# Editing a nanobody against a DUF2793 domain

A tyrosine sits on one of the beta strands of our target, a bacterial DUF2793 domain-containing protein. Around its aromatic ring lie two prolines, several small polar residues and a few charges. The binder facing this patch is a 113-residue nanobody.

Target sequence: MVTRIPNAAALARCNAQVDRLDAGTGPGYIELRSGTQPAFGDAPATGMVLVTIPLQTPAFGDAVDQSPGARATLNGVPSANASAAGTAGWFRAYDGDANPVQDGAISVAGGGGEMEIDNLAISANALVTITSWNVDELESA

Starting nanobody: EVQLVESGGGVVQPGGSLRLSCVASRISLGGYLIAWYRQTPGNQRDWLATIFSYDLPSYADSVKGRFTVSRDNAKNTVYLQMNSLRPEDTALYYCRDLRYDYWGQGTLVTVSS

Modelled complex:
């Protein structure tokens, strides 16, 4: 059995997910971390924080039809200097009140991660740039 | 238990400046996310600024250009430098540790002629 939803529902789901980043009293942000992504979003974060990157407000553009499905795209090119050296393995994004919103994998461009950055090998004080982060909701026609 | 203590509030004339301090006990502020808020009677606390890792700041539009947040790790202190103060900046000012959700008790700033 496969759940299917129409375009309007996919757009609404996609917006609901990314709009949670803007729910806090200030801007949302991302922690890029070493180590392995936890099995669940409610699990304690693992690894070391390598860099914390503030997001714009709003963090994402409105979802658009990405037949099949819906896609929201990160606004701007968020960047920040790393506070620790390490290999970026995963990320947790938070709203402005530090409530977790979404976890995912990190890769360089073309590497298949939900979030792409310019270089996985992070040196302390290095500028780290999110080159891509799109959030997709499947449309089951 | 973590305690945050704000200080540096007082009475100042319009156009004046004040520097608020947020000092923590029992944790280092160097790696943590500290945010500043203010509150007038009968209203919710308004977010003003956050200082992120590596001293990267973010500001609300209402204070951008007038307020500056900074950190001094040697003193375990986060500062809010407030310039060009206006009567509408009169409020109780709080610092908050976002990760632990601790709040200070606040420091009063009064801007009046």

Every structure and outcome here comes from a model's prediction, and none from an experiment. Residues are numbered sequentially along each chain, without an antibody numbering scheme.

That tyrosine is target Y29, and the nanobody initially meets it with L33 in CDR1 and F52 in CDR2. Nanobody framework residues Y37 and W47 rest against the target's T25–P27 loop, while R96 and R99 in CDR3 form salt bridges with target D97 and E31, respectively. Each step edits the running best and is compared with it. Edits always name nanobody residues.

## Step 1: F52I

Is F52I an upgrade?

Prediction: No, a large downgrade.

F52 lies against target Y29 and P54, and with isoleucine there the model cannot place the nanobody reliably. Both side chains are hydrophobic, so the likely difference is shape: a flat ring covers tyrosine and proline in a way a short, branched chain cannot. F52 stays.

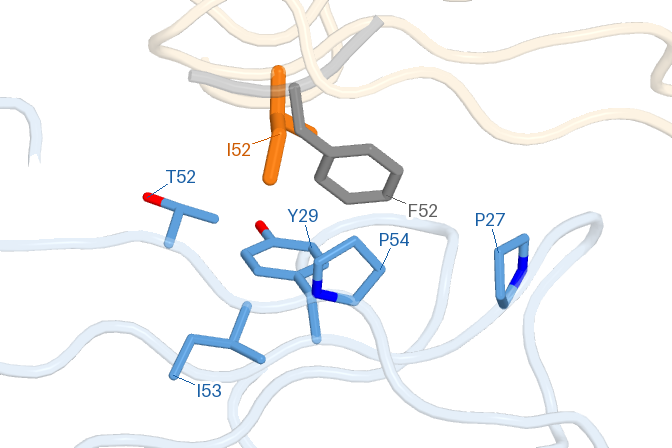
F52I laid onto the earlier pose near target P27, Y29 and P54, with the old side chain gray, the new one orange and target residues blue. In every panel, a dashed line is a polar contact in that particular model; the text counts only contacts that most of the models share.

## Step 2: S53N+L56F+R96Q

Does S53N+L56F+R96Q improve binding to the target?

Prediction: No, it makes binding much worse.

In CDR2, S53 grazes target T52 and L56 leans on target P54. Both grow larger, while glutamine removes the charge that pairs R96 with target D97. No dependable complex emerges. Crowding or the missing salt bridge could be responsible, and all three edits are dropped.

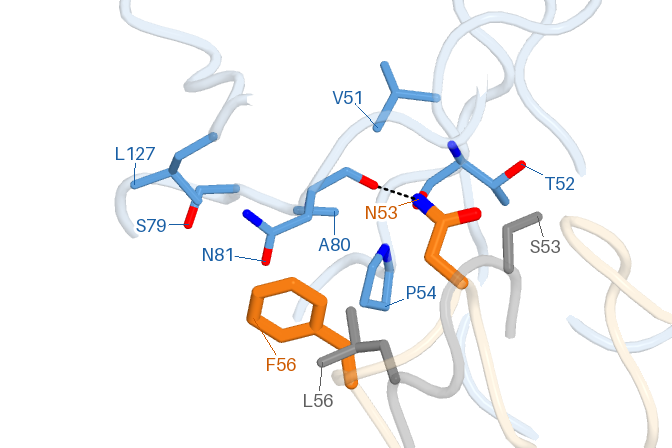
S53N and L56F beside target T52, P54, A80 and N81.

## Step 3: S53Q+R96H+R99E

Does S53Q+R96H+R99E make the nanobody a weaker binder?

Prediction: Yes, a far weaker binder.

The docking becomes uncertain. Histidine is shorter than arginine and mostly neutral, making it a poor partner for target D97, and R99E puts an acid where there was a salt bridge to target E31. Glutamine also adds bulk near target T52. Any of these might hurt, and none is kept.

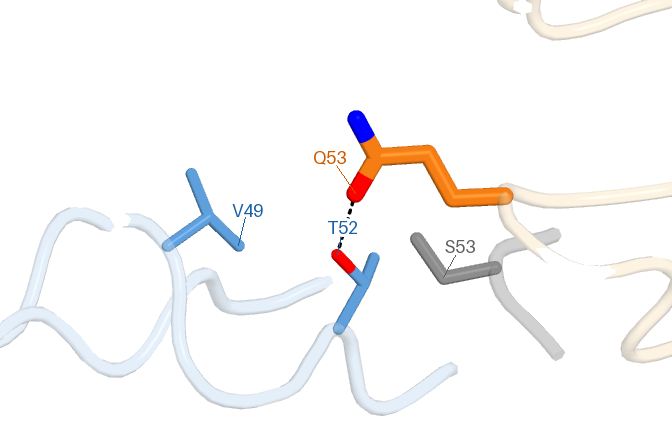
S53Q with target V49 and T52.

## Step 4: Y32D+L56A+L98M

Is Y32D+L56A+L98M harmful or helpful to the complex?

Prediction: Harmful.

Y32 in CDR1 has no lasting contact here, and L98 in CDR3 only brushes target G96, D97 and A98. Shrinking L56 away from target P54 is the obvious suspect, but the variant has no trustworthy pose and the edits cannot be separated. The starting design remains the running best.

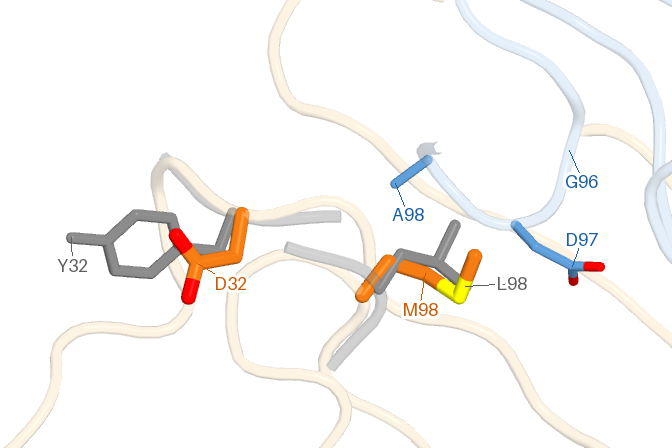
L98M and Y32D overlaid on the earlier pose, with target G96, D97 and A98.

## Step 5: L33V+F52V+S53L

Is L33V+F52V+S53L an upgrade?

Prediction: No, a steep downgrade.

Both side chains touching target Y29 shrink, a bulky leucine replaces the serine near target T52, and the model loses its grip on the complex. Step 1 suggests that losing the F52 ring could be enough, so we learn little about the other two edits. The set is discarded.

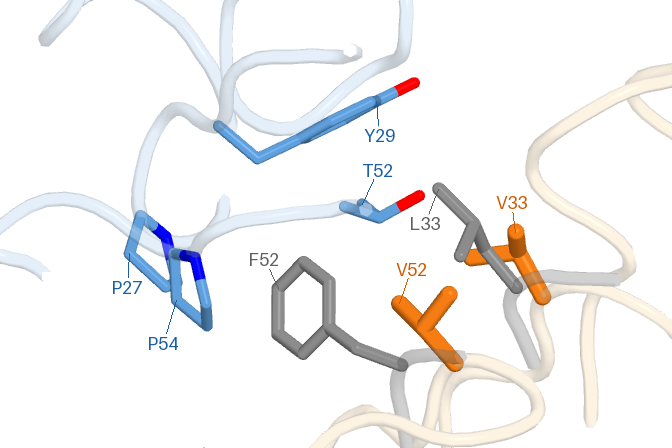
F52V and L33V overlaid on the earlier pose, near target Y29, T52 and P54.

## Step 6: Y54E

Does Y54E improve binding to the target?

Prediction: Yes, it does.

Y54 in CDR2 touches target N81 and N125 and makes a hydrogen bond to the latter. Glutamate gives up that bond and settles against target N81 and S83. No salt bridge appears, so the gain may reflect a better fit for a slimmer side chain. Y54E joins the running best.

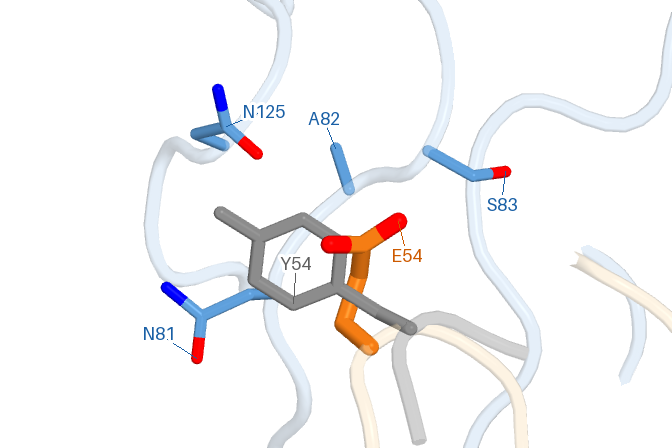
Y54E among target N81, A82, S83 and N125.

## Step 7: L33K

Might L33K leave us with a weaker binder?

Prediction: Yes, a much weaker one.

Leucine offers target Y29 a nonpolar surface. With lysine, no clear binding arrangement survives. A plausible reason is that burying a charged amine costs more than any contact with the ring repays. The edit is set aside.

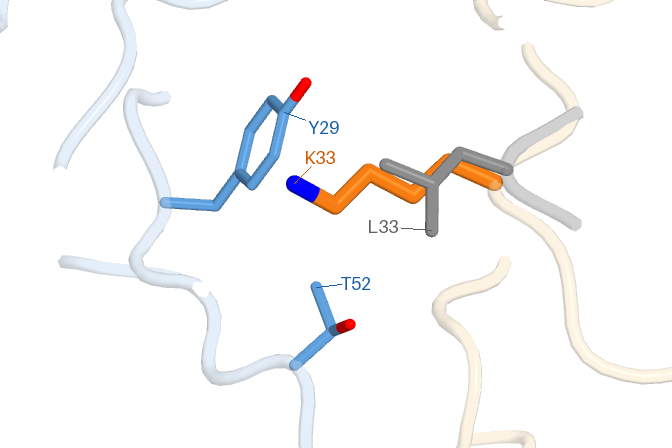
L33K laid onto the earlier pose beside target Y29 and T52.

## Step 8: E54V

Is E54V harmful or helpful to the complex?

Prediction: Neither; roughly neutral.

Valine reaches the same target residues as glutamate, N81 and S83. If a small hydrocarbon can stand in for an acid, the negative charge is probably not essential here. With nothing gained, the running best keeps E54.

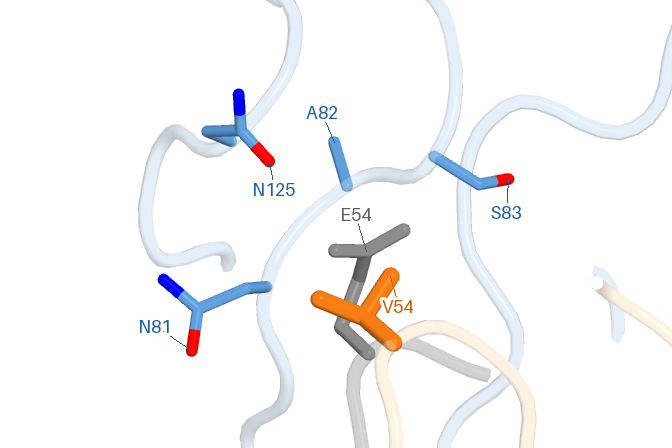
E54V next to target N81, S83 and N125.

## Step 9: L33Y+E54H+L98K

Is L33Y+E54H+L98K an upgrade?

Prediction: No, a major downgrade.

This brings a larger ring up against target Y29, a histidine to target N81 and S83, and a positive charge near target G96 and A98. The model finds no convincing fit. Crowding at position 33 is one possibility, but no single edit can be blamed, and none carries forward.

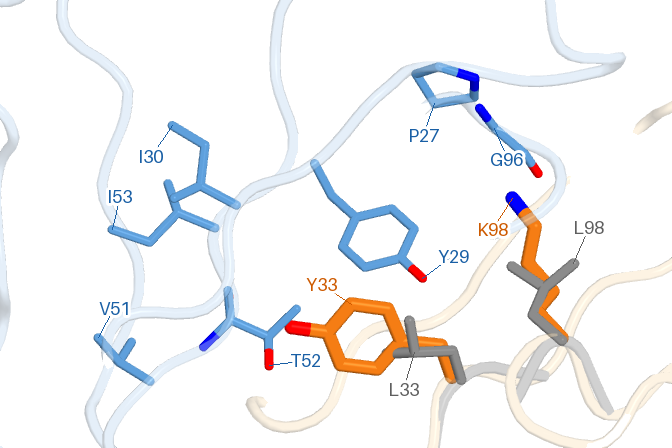
L33Y and L98K overlaid on the earlier pose, near target Y29, T52 and G96.

## Step 10: G31F+E54V+D55N

Does G31F+E54V+D55N improve binding to the target?

Prediction: No, it's roughly neutral.

Positions 31 in CDR1 and 55 in CDR2 make no sustained contact before or after, and V54 again meets target N81 and S83. Elsewhere, F52 picks up target P27 while Y37 loses its packing and hydrogen bond with target T25. Those shifts may cancel. The running best is unchanged.

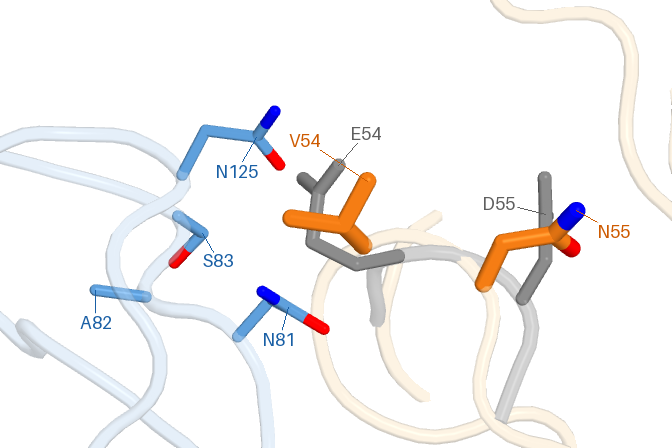
E54V and D55N with target N81, A82 and S83.

## Step 11: L33V+E54V+D55N

Would L33V+E54V+D55N make this a weaker binder?

Prediction: Not weaker; stronger, in fact.

V33 keeps target Y29 and adds target T52. V54 stays against target N81 and S83, and N55 has no regular partner. Nearby, F52 gains target P27, and S53 now forms hydrogen bonds through its backbone to target T52 and with the backbone of target N81. Y37 lets go of target T25, and R96 loses its salt bridge to target D97.

The shorter residue at 33 may let CDR2 sit closer to the target's strands. The contrast with step 10 points that way, but that variant also carried G31F, so L33V is not isolated. All three edits enter the running best.

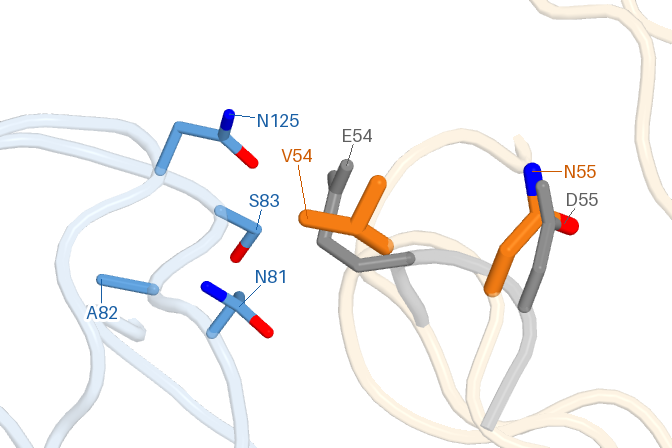
E54V and D55N near target N81, S83 and N125.

## Step 12: L98T

Is L98T harmful or helpful to the complex?

Prediction: Very harmful.

In the running best, L98 now nestles against target Y29 and A98. Threonine leaves the complex without a well-defined pose, probably because it is too short and polar to fill that space. Leucine stays.

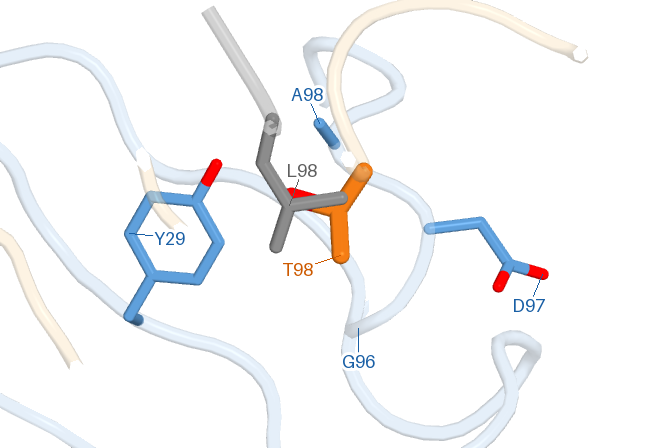
L98T beside target Y29, G96, D97 and A98.

## Step 13: L98Y

Is L98Y an upgrade?

Prediction: No, a downgrade.

Tyrosine preserves the contacts with target Y29 and A98 and adds a hydrogen bond to the backbone of target G96. Nanobody S58 also gains contact with target P27. These additions don't explain the decline, though a rigid ring may fit less comfortably than leucine. The edit is dropped.

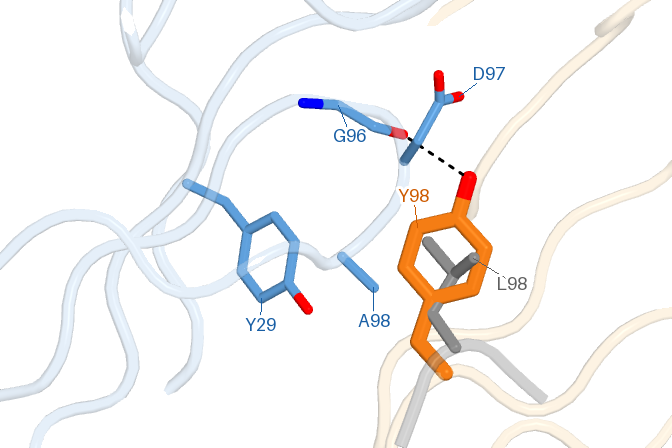
L98Y with target Y29, G96 and A98.

## Step 14: V54T

Does V54T improve binding to the target?

Prediction: No, it makes binding far worse.

Threonine is nearly valine's shape, with a hydroxyl replacing a methyl, yet the placement against target N81 and S83 gives way to an uncertain pose. Polarity alone cannot be the reason, since glutamate matched valine in an earlier background. The contacts leave this unexplained, and V54 stays.

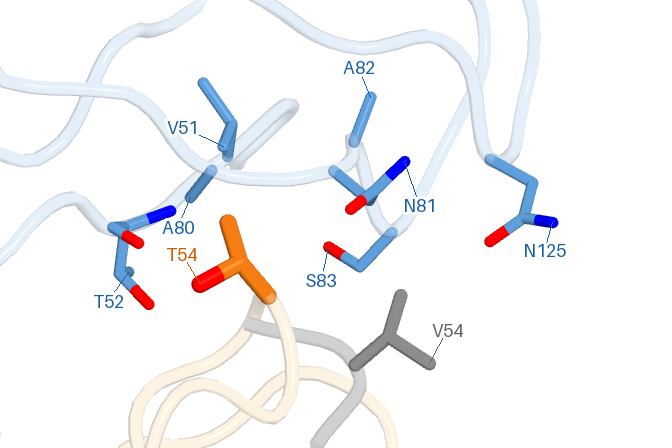
V54T laid onto the earlier pose near target N81, S83 and N125.

## Step 15: S53G

Is the nanobody a weaker binder with S53G?

Prediction: Yes, weaker by a wide margin.

The hydrogen bonds from S53 to target T52 and N81 disappear, and L98 loses target A98. Glycine has no hydroxyl and makes the backbone more flexible, which may explain why even the bond made through the backbone goes. Serine is retained.

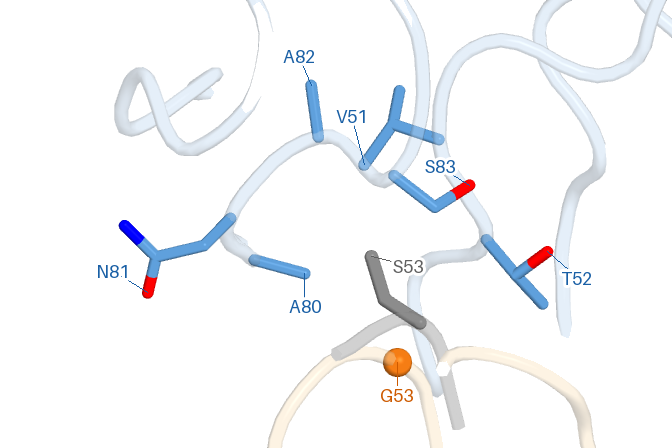
S53G near target T52, A80 and N81.

## Step 16: S58T

Is S58T harmful or helpful to the complex?

Prediction: Strongly harmful.

S58 in CDR2 lightly touches target P27. Threonine instead presses against target P54, and the backbone hydrogen bond from S53 to target T52 is lost. The extra methyl seems to nudge CDR2 out of position, so S58 stays.

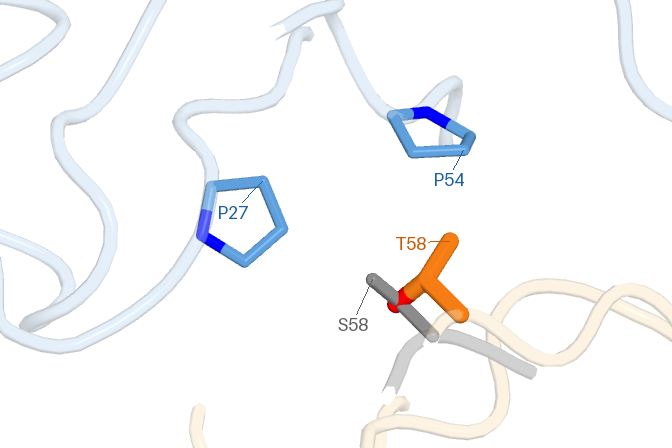
S58T with target P27 and P54.

## Step 17: Y32E

Is Y32E an upgrade?

Prediction: Yes, an upgrade.

By now Y32 rests against target V49, whereas glutamate makes no persistent contact with the target. The contacts don't account for the gain, although removing a bulky ring might let neighboring residues settle. Y32E is kept.

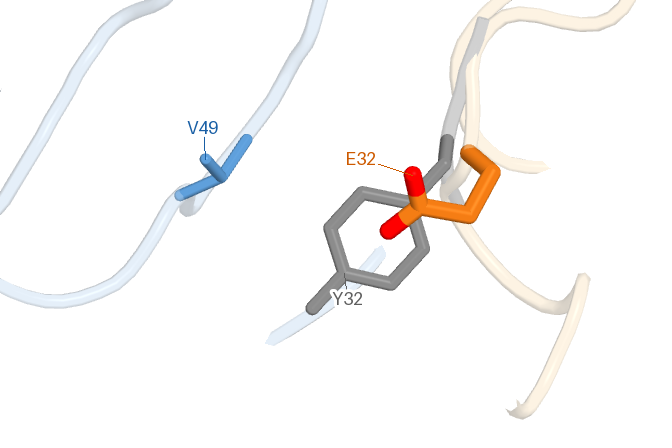
Y32E with target V49.

## The resulting design

The overall best is the design from step 17, carrying Y32E+L33V+Y54V+D55N relative to the start. It is predicted to bind far better than the starting nanobody, with a confidently modelled interface.

Final nanobody: EVQLVESGGGVVQPGGSLRLSCVASRISLGGEVIAWYRQTPGNQRDWLATIFSVNLPSYADSVKGRFTVSRDNAKNTVYLQMNSLRPEDTALYYCRDLRYDYWGQGTLVTVSS

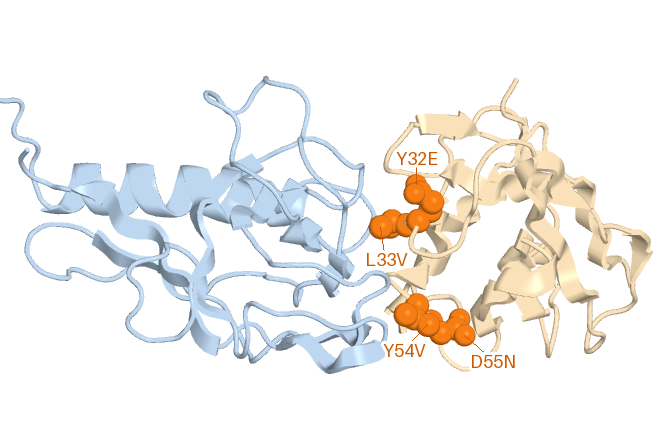
The whole final complex, with the target pale blue, the nanobody pale orange and side chains that differ from the start as orange spheres.

## What this target wants

The predictions favor close nonpolar packing around target Y29. That means the F52 ring, spanning target P27, Y29, T52 and P54, supported by a compact V33 and by L98 against target Y29 and A98. In the final model, W47 also covers the target's T25–P27 loop and L56 meets target P54 and A80, though neither was edited alone.

In CDR2, the predictions favor serine at 53 for hydrogen bonds to target T52 and N81, and serine at 58 beside target P27. At 54, valine or glutamate suits target N81 and S83. At 32, glutamate is preferred to tyrosine despite making no regular contact.

The starting salt bridges appear dispensable in the final pose. R96 instead forms a hydrogen bond to the backbone of target D97, while R99 touches target V49 and sits near the like charge of target R33. Both arginines were replaced only within failing combinations, so their individual value remains open.

The predictions argue against removing the ring at 52, or using lysine at 33, glycine at 53, tyrosine at 98, or threonine at 54, 58 or 98. On this surface, an added contact is no guarantee of stronger predicted binding, and a single methyl group can spoil the fit.